# Reading a nanobody interface on uS19, one edit at a time

The target is the small ribosomal subunit protein uS19 from Archaea.

Target sequence: MALRELKFYGKSQEELKQMSIKEFAQLVPARQRRSLLKGFSDAQKSFLKKLEKKGNNVKTHCRNMIVIPQLLDRNIMIYSGKEFVPLTITVEMLGHYLGEFVMTRRKVSHNAPGIGATKSSSSISVR

Starting nanobody and first template, numbered sequentially along the chain: EVQLVESGGGLVQAGGSLRLSCVASGIRFRKLQIAWYRQPPGNERDWVATITRNADYPADSVKGRFTVSRDNAKNTLYLQMNSLEPEDTATYYCWDFLRRIWGQGTLVTVSS

Structure prediction before any mutation:
Amino acid sequence: MALRELKFYGKSQEELKQMSIKEFAQLVPARQRRSLLKGFSDAQKSFLKKLEKKGNNVKTHCRNMIVIPQLLDRNIMIYSGKEFVPLTITVEMLGHYLGEFVMTRRKVSHNAPGIGATKSSSSISVR
Amino acid sequence: EVQLVESGGGLVQAGGSLRLSCVASGIRFRKLQIAWYRQPPGNERDWVATITRNADYPADSVKGRFTVSRDNAKNTLYLQMNSLEPEDTATYYCWDFLRRIWGQGTLVTVSS
Repeated sequence: MALRELKFYGKSQEELKQMSIKEFAQLVPARQRRSLLKGFSDAQKSFLKKLEKKGNNVKTHCRNMIVIPQLLDRNIMIYSGKEFVPLTITVEMLGHYLGEFVMTRRKVSHNAPGIGATKSSSSISVR
Repeated sequence: EVQLVESGGGLVQAGGSLRLSCVASGIRFRKLQIAWYRQPPGNERDWVATITRNADYPADSVKGRFTVSRDNAKNTLYLQMNSLEPEDTATYYCWDFLRRIWGQGTLVTVSS
């Protein structure tokens, strides 16, 4: 039995990488969709160009970058406020913000969910 | 549902070694991606090392002294700490990048 590839909405990595940003945006929550349809900032475009050129281990401060299929299987170094923390982008991360996966250097509680959350009222509805 | 449990901490003399474990439960394993962090007394959590799907990355401060590894059969990630110094005294945590959860931590105390 062949080893199965992880999929996103039934699509293989190759299918995902062939999607336009507009097409991919239809598979993510509304906040991320609106952001993708507005387009990338200059810093985000620069990050993407570097990643295309170098392939791996590109440093970025763009914690608000939405994970798109172009990033799959890349090793990326994400700024944490002091240092760049490396990780590999996987299919399960698609549609999330890069910064969700790397804690900032602000005070972190044992029980705190996610980055910067002390109360949930202002951040519950959209991610 | 998903839980991380650190263990292996304790009191050790400077120059000694410890091996920390991070056991993951409630997860279907293939290539768990975990970072080790540490929190010295009265300070913020600092990144120590990451084990990714295809590489391991130690922080500069521990490069050459700390090594990460995994045992997929046991759903366990390891942090081998050698040449320990008093500055390494901290509570050590593992962090699951995808699920954004912490373990409860294991205390390491390095005496001079």

Structures and outcomes here are all computed, not measured: each effect on binding is a call based on how a structure prediction model scored the interface.

## 1. Position 98, CDR3

Problem: In the template, the binder's Leu98 packs against Glu92 on a target helix. The edit is p.Leu98Val. Compare this variant with the template: which is predicted to bind the target more tightly?

Solution: Neither; the two look equivalent, and the template stays. Val98 still packs against target Glu92, and the binder's Arg100 newly reaches target Phe101. Both side chains are nonpolar, so a slightly smaller one probably does the same job.

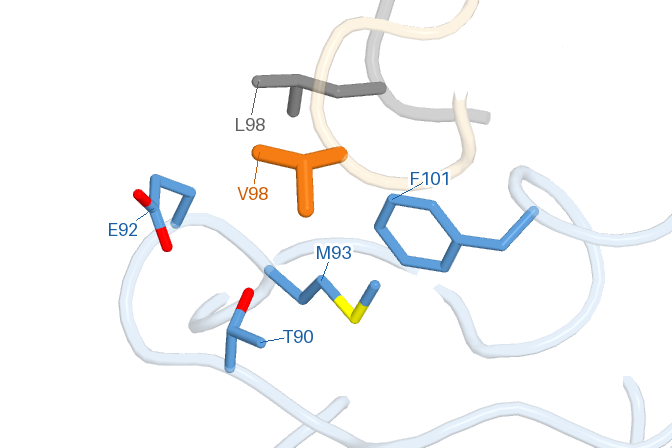
Close-up of p.Leu98Val, with the old side chain in gray, the new one in orange, and target Thr90, Glu92, Met93 and Phe101 in blue. In every panel, a dashed line is a polar contact in that particular model; the text counts only contacts that most of the models share.

## 2. Position 30, CDR1

Problem: The binder's Arg30 packs against Leu3, in a loop near the start of the target. The edit is p.Arg30Asn. Will it let the binder engage the target more strongly?

Solution: No, about as strongly, by prediction; the template is unchanged. Asn30 has no lasting contact with the target. The lost contact with Leu3 was probably worth little.

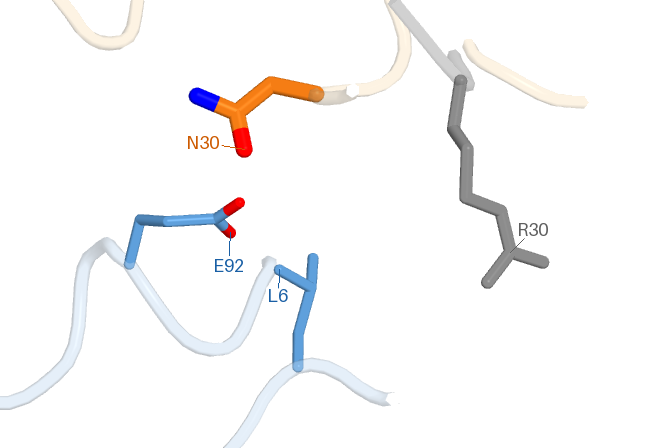
Close-up of p.Arg30Asn, with the old binder laid onto the new pose and target Leu6 and Glu92 drawn.

## 3. Position 100, CDR3

Problem: The binder's Arg100 packs against Glu100 on a target helix and forms a salt bridge with it, though it also lies near the like-charged target Arg127. The edit is p.Arg100Leu. Does it sacrifice binding strength?

Solution: Yes, a large loss is predicted, and the template stays. Leu100 makes only marginal contact with target Glu100. Elsewhere, the binder's Trp95 loses its hydrogen bond to the backbone of target Phe101, and Phe97 no longer packs on target Val85. Leucine has no charge to pair with Glu100, which likely contributes.

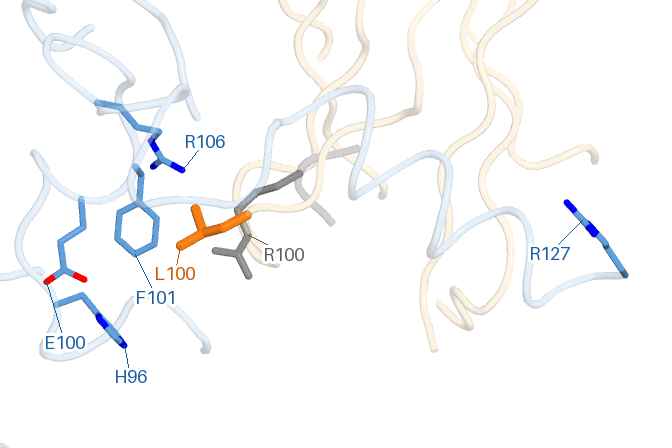
Close-up of p.Arg100Leu, with target His96, Glu100, Phe101, Arg106 and Arg127 drawn.

## 4. Position 57, CDR2

Problem: The binder's Tyr57 hydrogen-bonds to target Asn57 and Asn75 and packs on target Pro86. The edit is p.Tyr57Leu. Which better describes this variant: a stronger binder than the template, or a weaker one?

Solution: A weaker one, by prediction, so the template holds. Leu57 keeps the packing on Pro86 but neither hydrogen bond, as expected of a side chain with no polar group. The binder's Trp95 also loses its bond to the Phe101 backbone, so the local change may not be the whole story.

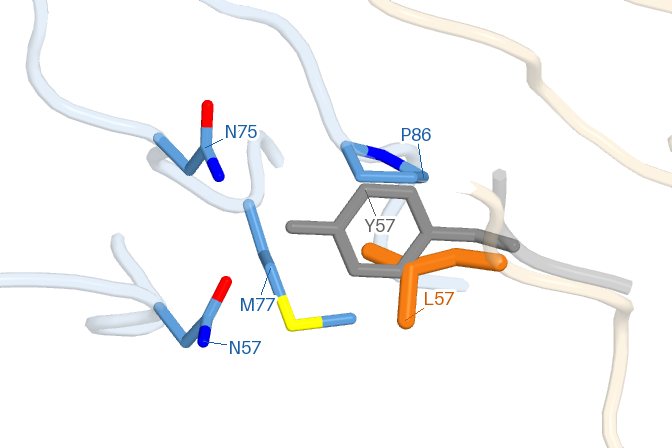
Close-up of p.Tyr57Leu, with target Asn57, Asn75, Met77 and Pro86 drawn.

## 5. Position 98 again, with a ring

Problem: The template still has Leu98, packed on target Glu92. The edit is p.Leu98Phe. Were the binder to carry it, how would it fare against the target relative to the template?

Solution: Likely worse, so the template stays. Phe98 still packs on Glu92, but the pose shifts: the binder's Thr50 leaves target Pro86, Tyr57 loses its bond to target Asn57, and Trp95 leaves target Met103. A few new contacts appear, including Lys31 on target Leu3. The bulkier ring may disturb its surroundings.

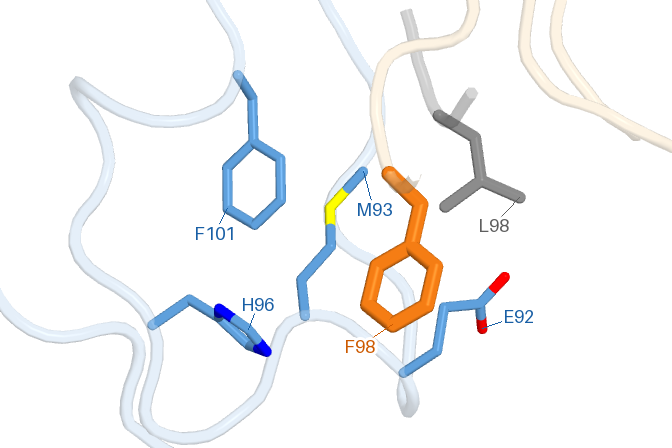
Close-up of p.Leu98Phe, with target Glu92, Met93, His96 and Phe101 drawn.

## 6. Position 97, CDR3

Problem: The binder's Phe97 packs against target Val85, Leu87 and Phe101. The edit is p.Phe97Asp. Would you be so kind as to say whether this variant is predicted to bind more tightly or more loosely than the template?

Solution: More loosely, unfortunately, and the template is kept. Asp97 retains only the contact with Leu87. A small, charged side chain is a poor substitute for an aromatic ring among nonpolar neighbors, which probably explains the loss.

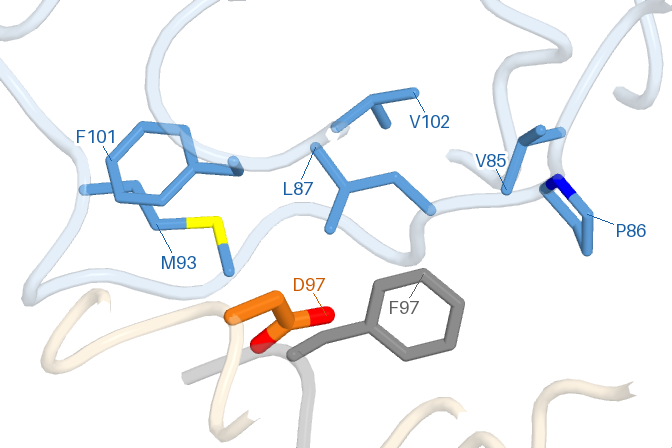
Close-up of p.Phe97Asp, with target Val85, Pro86, Leu87, Met93, Phe101 and Val102 drawn.

## 7. Position 100, an aromatic option

Problem: Arg100 of the binder still holds target Glu100 by packing and a salt bridge. The edit is p.Arg100Tyr. Compare this variant with the template: which is predicted to bind more tightly?

Solution: The template does. Tyr100 packs on Glu100 and hydrogen-bonds to its backbone, but the salt bridge is gone, since tyrosine carries no positive charge to offer. The binder's Trp95 also loses its bond to the Phe101 backbone, and Phe97 its packing on target Val85.

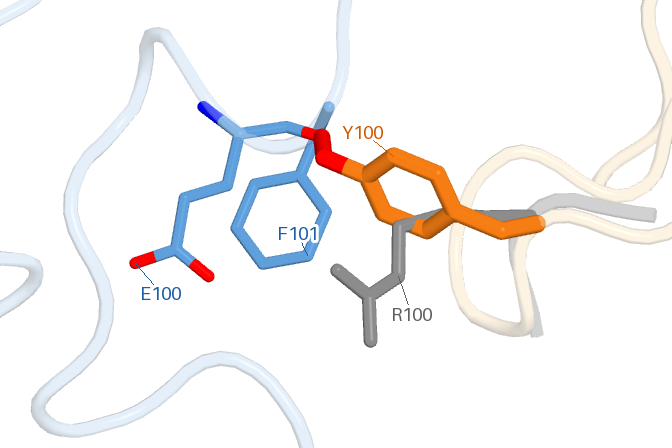
Close-up of p.Arg100Tyr, with the old binder laid onto the new pose and target Glu100 and Phe101 drawn.

## 8. Position 100, charge kept

Problem: Arg100 is now exchanged for the other long, positively charged residue: p.Arg100Lys. The contacts at stake are the packing and salt bridge with target Glu100. Will the edit let the binder engage the target more strongly?

Solution: No, less strongly, by prediction, so Arg100 remains in the template. Lys100 keeps both the packing and the salt bridge, yet the pose shifts and the binder's Trp95 again loses its bond to the Phe101 backbone. Positive charge alone seems not to be enough here.

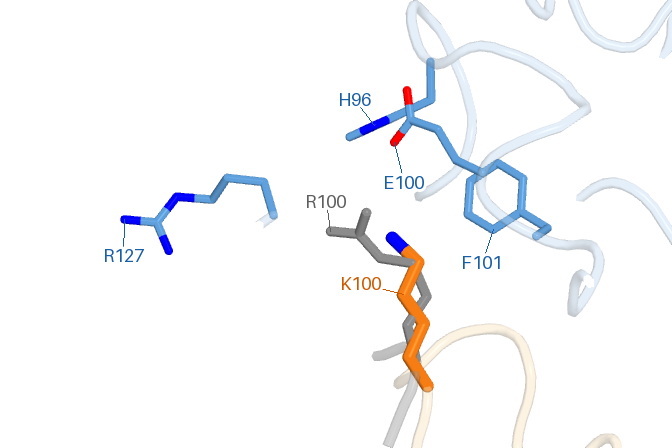
Close-up of p.Arg100Lys, with target His96, Glu100, Phe101 and Arg127 drawn.

## 9. Position 52, CDR2

Problem: The binder's Thr52 packs on Leu87, on a target strand. The edit is p.Thr52Ser. Does it sacrifice binding strength?

Solution: No, predicted strength improves, and this variant becomes the template. Ser52 gives up the packing on Leu87 and hydrogen-bonds to target Thr88 instead. The pose also shifts, bringing Arg30 onto target Leu6, Tyr57 onto Asn75 and Arg100 onto Phe101. The smaller hydroxyl side chain may simply fit better.

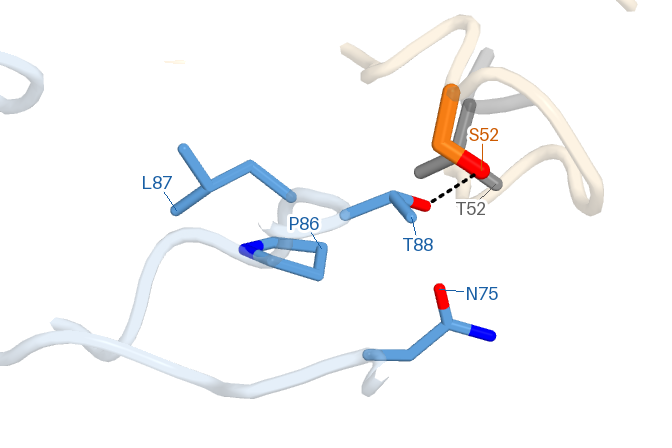
Close-up of p.Thr52Ser, with target Asn75, Pro86, Leu87 and Thr88 drawn.

## 10. Position 30, an aromatic option

Problem: In the new template, the binder's Arg30 packs on target Glu5 and Leu6. The edit is p.Arg30Phe. Which better describes this variant: a stronger binder than the template, or a weaker one?

Solution: Neither; it is predicted to bind equivalently, and the template stays. Phe30 finds no stable partner on the target, while the binder's Arg53 gains a salt bridge with target Asp73. This edge of the interface seems to tolerate change.

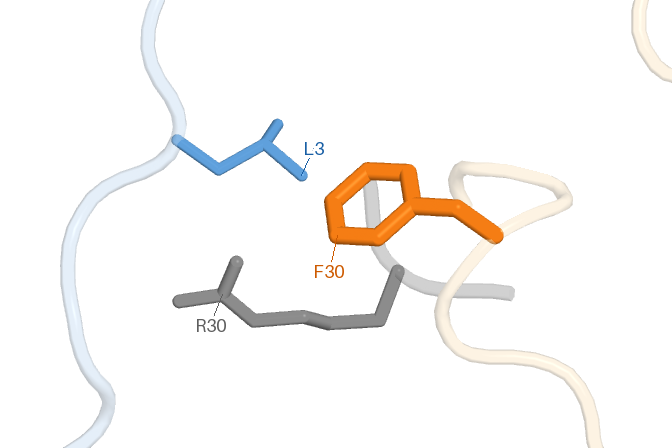
Close-up of p.Arg30Phe, with the old binder laid onto the new pose and target Leu3 drawn.

## 11. Position 57, a larger ring

Problem: The binder's Tyr57 hydrogen-bonds to target Asn57 and Asn75 and packs on Asn75 and Pro86. The edit is p.Tyr57Trp. Were the binder to carry it, how would it fare relative to the template?

Solution: Likely better, and it becomes the template. Trp57 keeps the bond to Asn57, loses the one to Asn75, and extends its packing to target Leu87. Its larger aromatic surface probably outweighs what is lost, including Arg100's packing on Phe101.

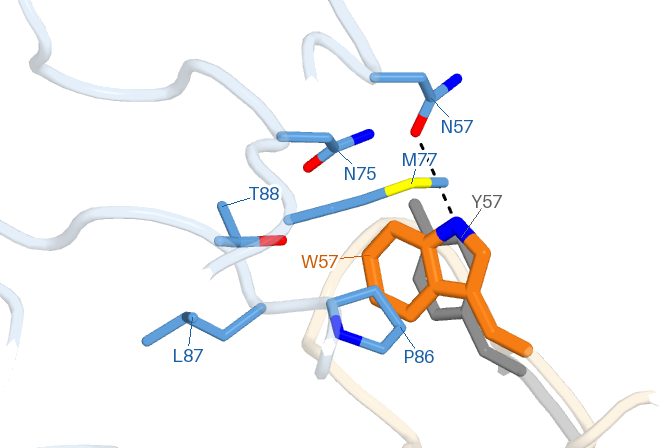
Close-up of p.Tyr57Trp, with target Asn57, Asn75, Met77, Pro86, Leu87 and Thr88 drawn.

## 12. Position 53, CDR2

Problem: The template, now with Ser52 and Trp57, has Arg53 in a salt bridge with target Asp73. The edit is p.Arg53Lys. Would you kindly say whether this variant is predicted to bind more tightly or more loosely than the template?

Solution: Neither; it binds about as well, and the template stays. Lys53 forms the same salt bridge. At this position, a positive charge appears to be what counts.

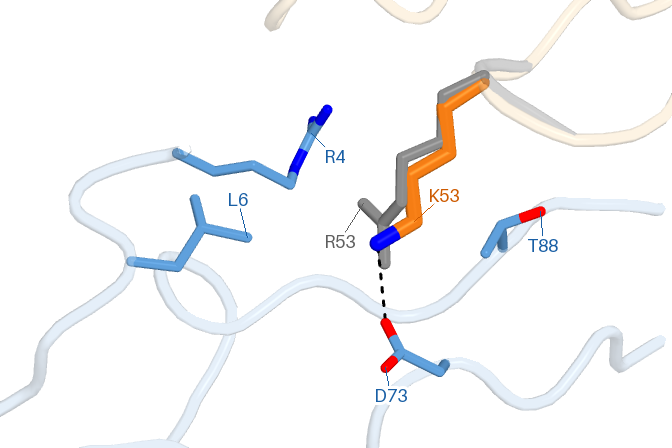
Close-up of p.Arg53Lys, with the old binder laid onto the new pose and target Arg4, Leu6, Asp73 and Thr88 drawn.

## 13. Position 50, CDR2

Problem: The binder's Thr50 packs on target Pro86 and hydrogen-bonds to its backbone. The edit is p.Thr50Glu. Compare this variant with the template: which is predicted to bind more tightly?

Solution: The template, by a wide margin. Glu50 still packs on Pro86 but lacks the hydrogen bond. Around it, Gln33 leaves target Leu87, and Ser52 and Asn54 lose their bonds to target Thr88. A longer, charged side chain probably suits this spot badly.

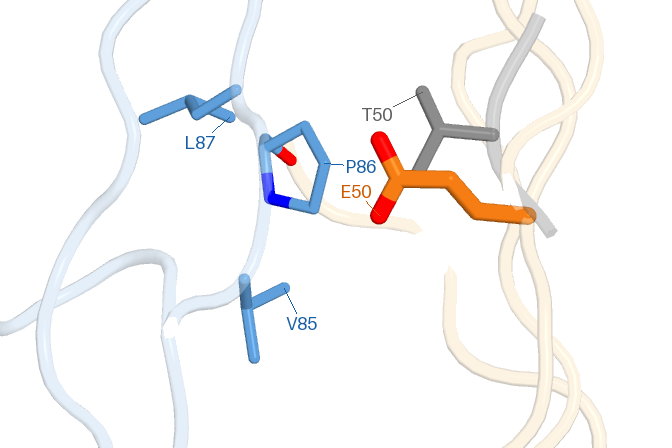
Close-up of p.Thr50Glu, with target Val85, Pro86 and Leu87 drawn.

## 14. Position 98 on the new template

Problem: Leu98 packs on target Glu92, as before. The edit p.Leu98Val returns, now alongside Ser52 and Trp57. Will it let the binder engage the target more strongly?

Solution: No, about as strongly, by prediction, and the template keeps Leu98. Val98 packs on Glu92 too, and Arg100 gains packing on target Phe101. The two nonpolar side chains again look interchangeable.

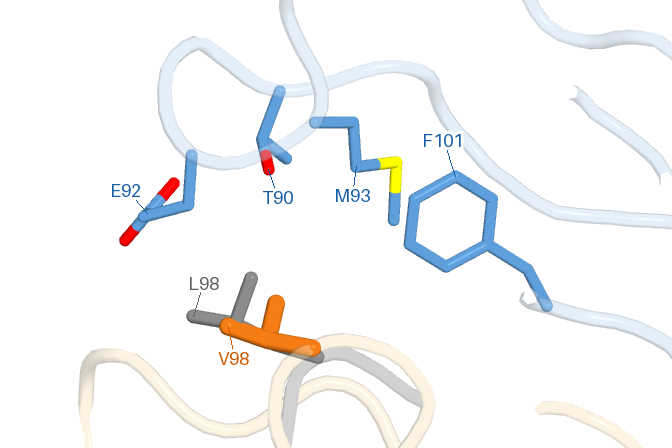
Close-up of p.Leu98Val on the later template, with target Thr90, Glu92, Met93 and Phe101 drawn.

## 15. Position 33, CDR1

Problem: The binder's Gln33 packs on target Leu87 and Thr88 and hydrogen-bonds to the backbone of Thr88. The edit is p.Arg33's counterpart, p.Gln33Arg. Does it sacrifice binding strength?

Solution: Yes, a large loss is predicted, so the template stays. The model no longer places the binder with any confidence, so there are no contacts to interpret. The larger, charged side chain may be hard to accommodate where glutamine sat.

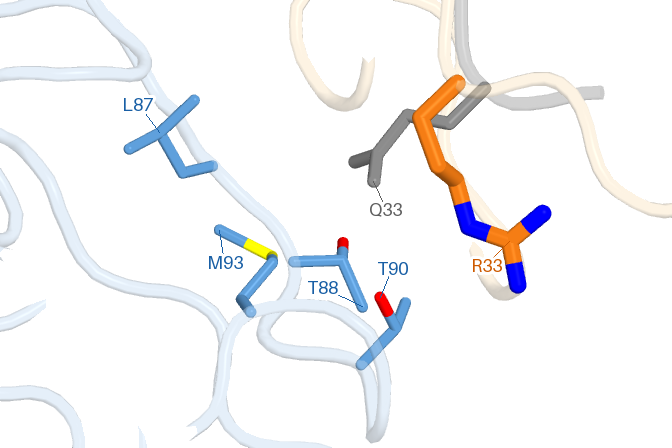
Close-up of p.Gln33Arg, with target Leu87, Thr88, Thr90 and Met93 drawn.

## 16. Position 29, CDR1

Problem: The binder's Phe29 has no stable contact with the target. The edit is p.Phe29Trp. Which better describes this variant: a stronger binder than the template, or a weaker one?

Solution: Neither; it is predicted to bind equivalently, and the template is unchanged. Trp29 makes no stable contact either, so a larger ring here probably has nothing to act on.

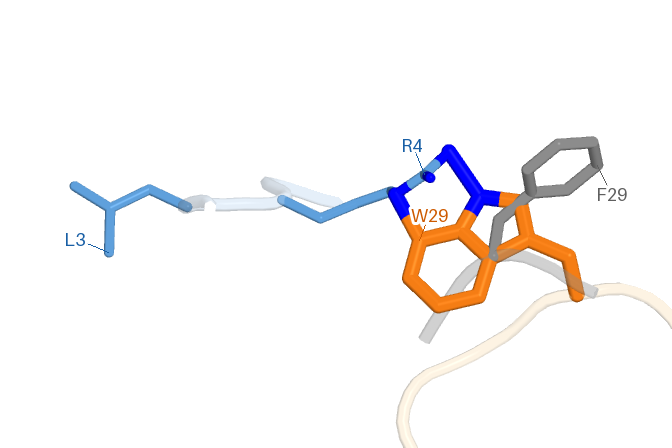
Close-up of p.Phe29Trp, with target Leu3 and Arg4 drawn.

## 17. Position 50, a nonpolar option

Problem: Thr50 still packs on target Pro86 and bonds to its backbone. The edit is p.Thr50Leu. Were the binder to carry it, how would it fare relative to the template?

Solution: Likely far worse, so Thr50 stays. Leu50 packs on Pro86 but, being nonpolar, cannot replace the hydrogen bond. Gln33 and Trp57 also leave target Leu87, and Trp95 loses its bond to the Phe101 backbone.

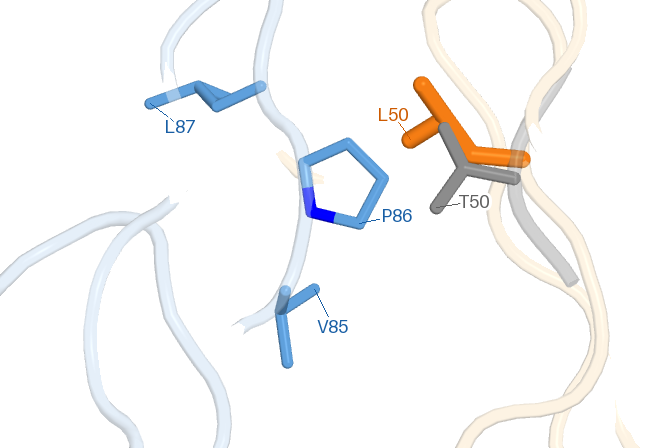
Close-up of p.Thr50Leu, with target Val85, Pro86 and Leu87 drawn.

## 18. Position 97 on the new template

Problem: Phe97 packs on target Val85, Leu87 and Phe101. The edit p.Phe97Asp returns on the improved template. Is this variant predicted to bind more tightly or more loosely?

Solution: Much more loosely, and the template stays. Asp97 still touches Leu87 and Phe101 but not Val85. The binder's Trp47 loses its backbone hydrogen bond to target Glu83, and Thr50 its bond to the Pro86 backbone. Again, a charge probably sits poorly among nonpolar neighbors.

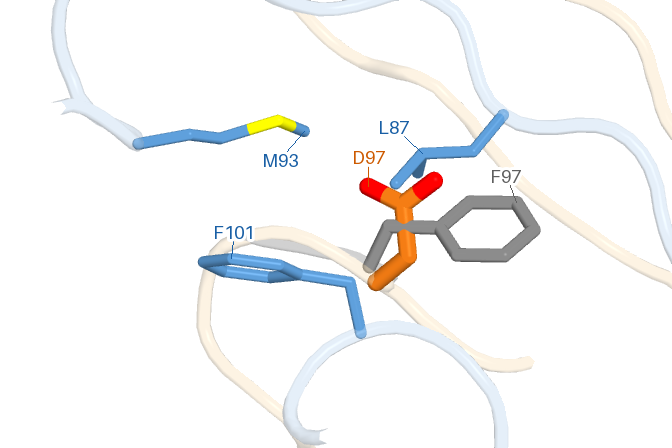
Close-up of p.Phe97Asp on the later template, with the old binder laid onto the new pose and target Leu87, Met93 and Phe101 drawn.

## 19. Position 52, an amide option

Problem: The binder's Ser52 hydrogen-bonds to target Thr88. The edit is p.Ser52Asn. Compare this variant with the template: which is predicted to bind more tightly?

Solution: The template does, by far. Asn52 bonds to both Asn75 and Thr88 of the target, yet the pose shifts, and the bonds from Trp47 to Glu83 and from Thr50 to Pro86 disappear. The larger side chain may cost more than its extra bond brings.

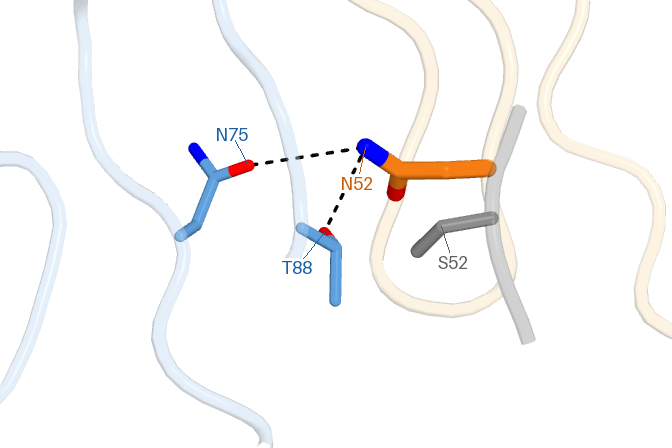
Close-up of p.Ser52Asn, with target Asn75 and Thr88 drawn.

## The final design

The overall best is the template carrying p.Thr52Ser and p.Tyr57Trp, predicted to bind far better than the starting nanobody, with a confidently modelled interface.

Final sequence: EVQLVESGGGLVQAGGSLRLSCVASGIRFRKLQIAWYRQPPGNERDWVATISRNADWPADSVKGRFTVSRDNAKNTLYLQMNSLEPEDTATYYCWDFLRRIWGQGTLVTVSS

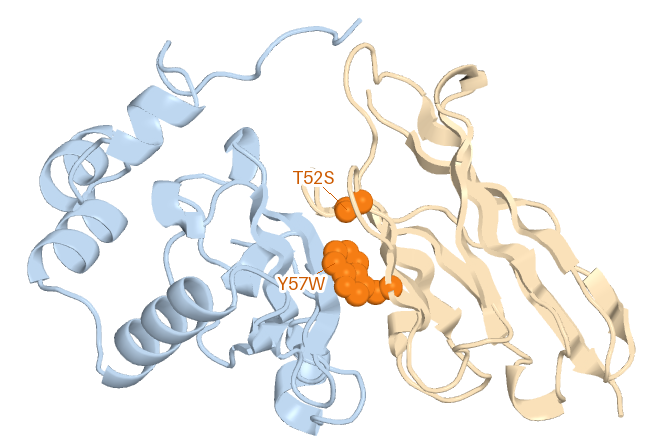
The whole final complex, with the target in pale blue, the binder in pale orange, and the side chains that differ from the start as orange spheres.

## What this target wants from a binder

The predictions favor a CDR2 that lies closely along the target strand around Pro86 to Thr88. Position 50 wants threonine, small and able to hydrogen-bond; avoid glutamate and leucine. Position 52 favors serine over threonine, and asparagine fares badly despite its added bond. Position 57 wants a broad aromatic side chain that can also hydrogen-bond: tryptophan over tyrosine, with leucine weaker than tyrosine. Position 53 accepts either arginine or lysine opposite Asp73.

In CDR1, glutamine at 33 should be kept, as arginine there costs the confident pose. Positions 29 and 30 tolerate the changes tried and offer little to gain.

In CDR3, position 97 wants phenylalanine against Val85, Leu87 and Phe101, not aspartate. Position 100 wants arginine facing Glu100; lysine, tyrosine and leucine all do worse, although shifts elsewhere blur the reason. Position 98 takes leucine or valine, but not the bulkier phenylalanine.

One habit is worth keeping: check the whole interface, because an edit that preserves or even adds a local contact can still be predicted to weaken binding.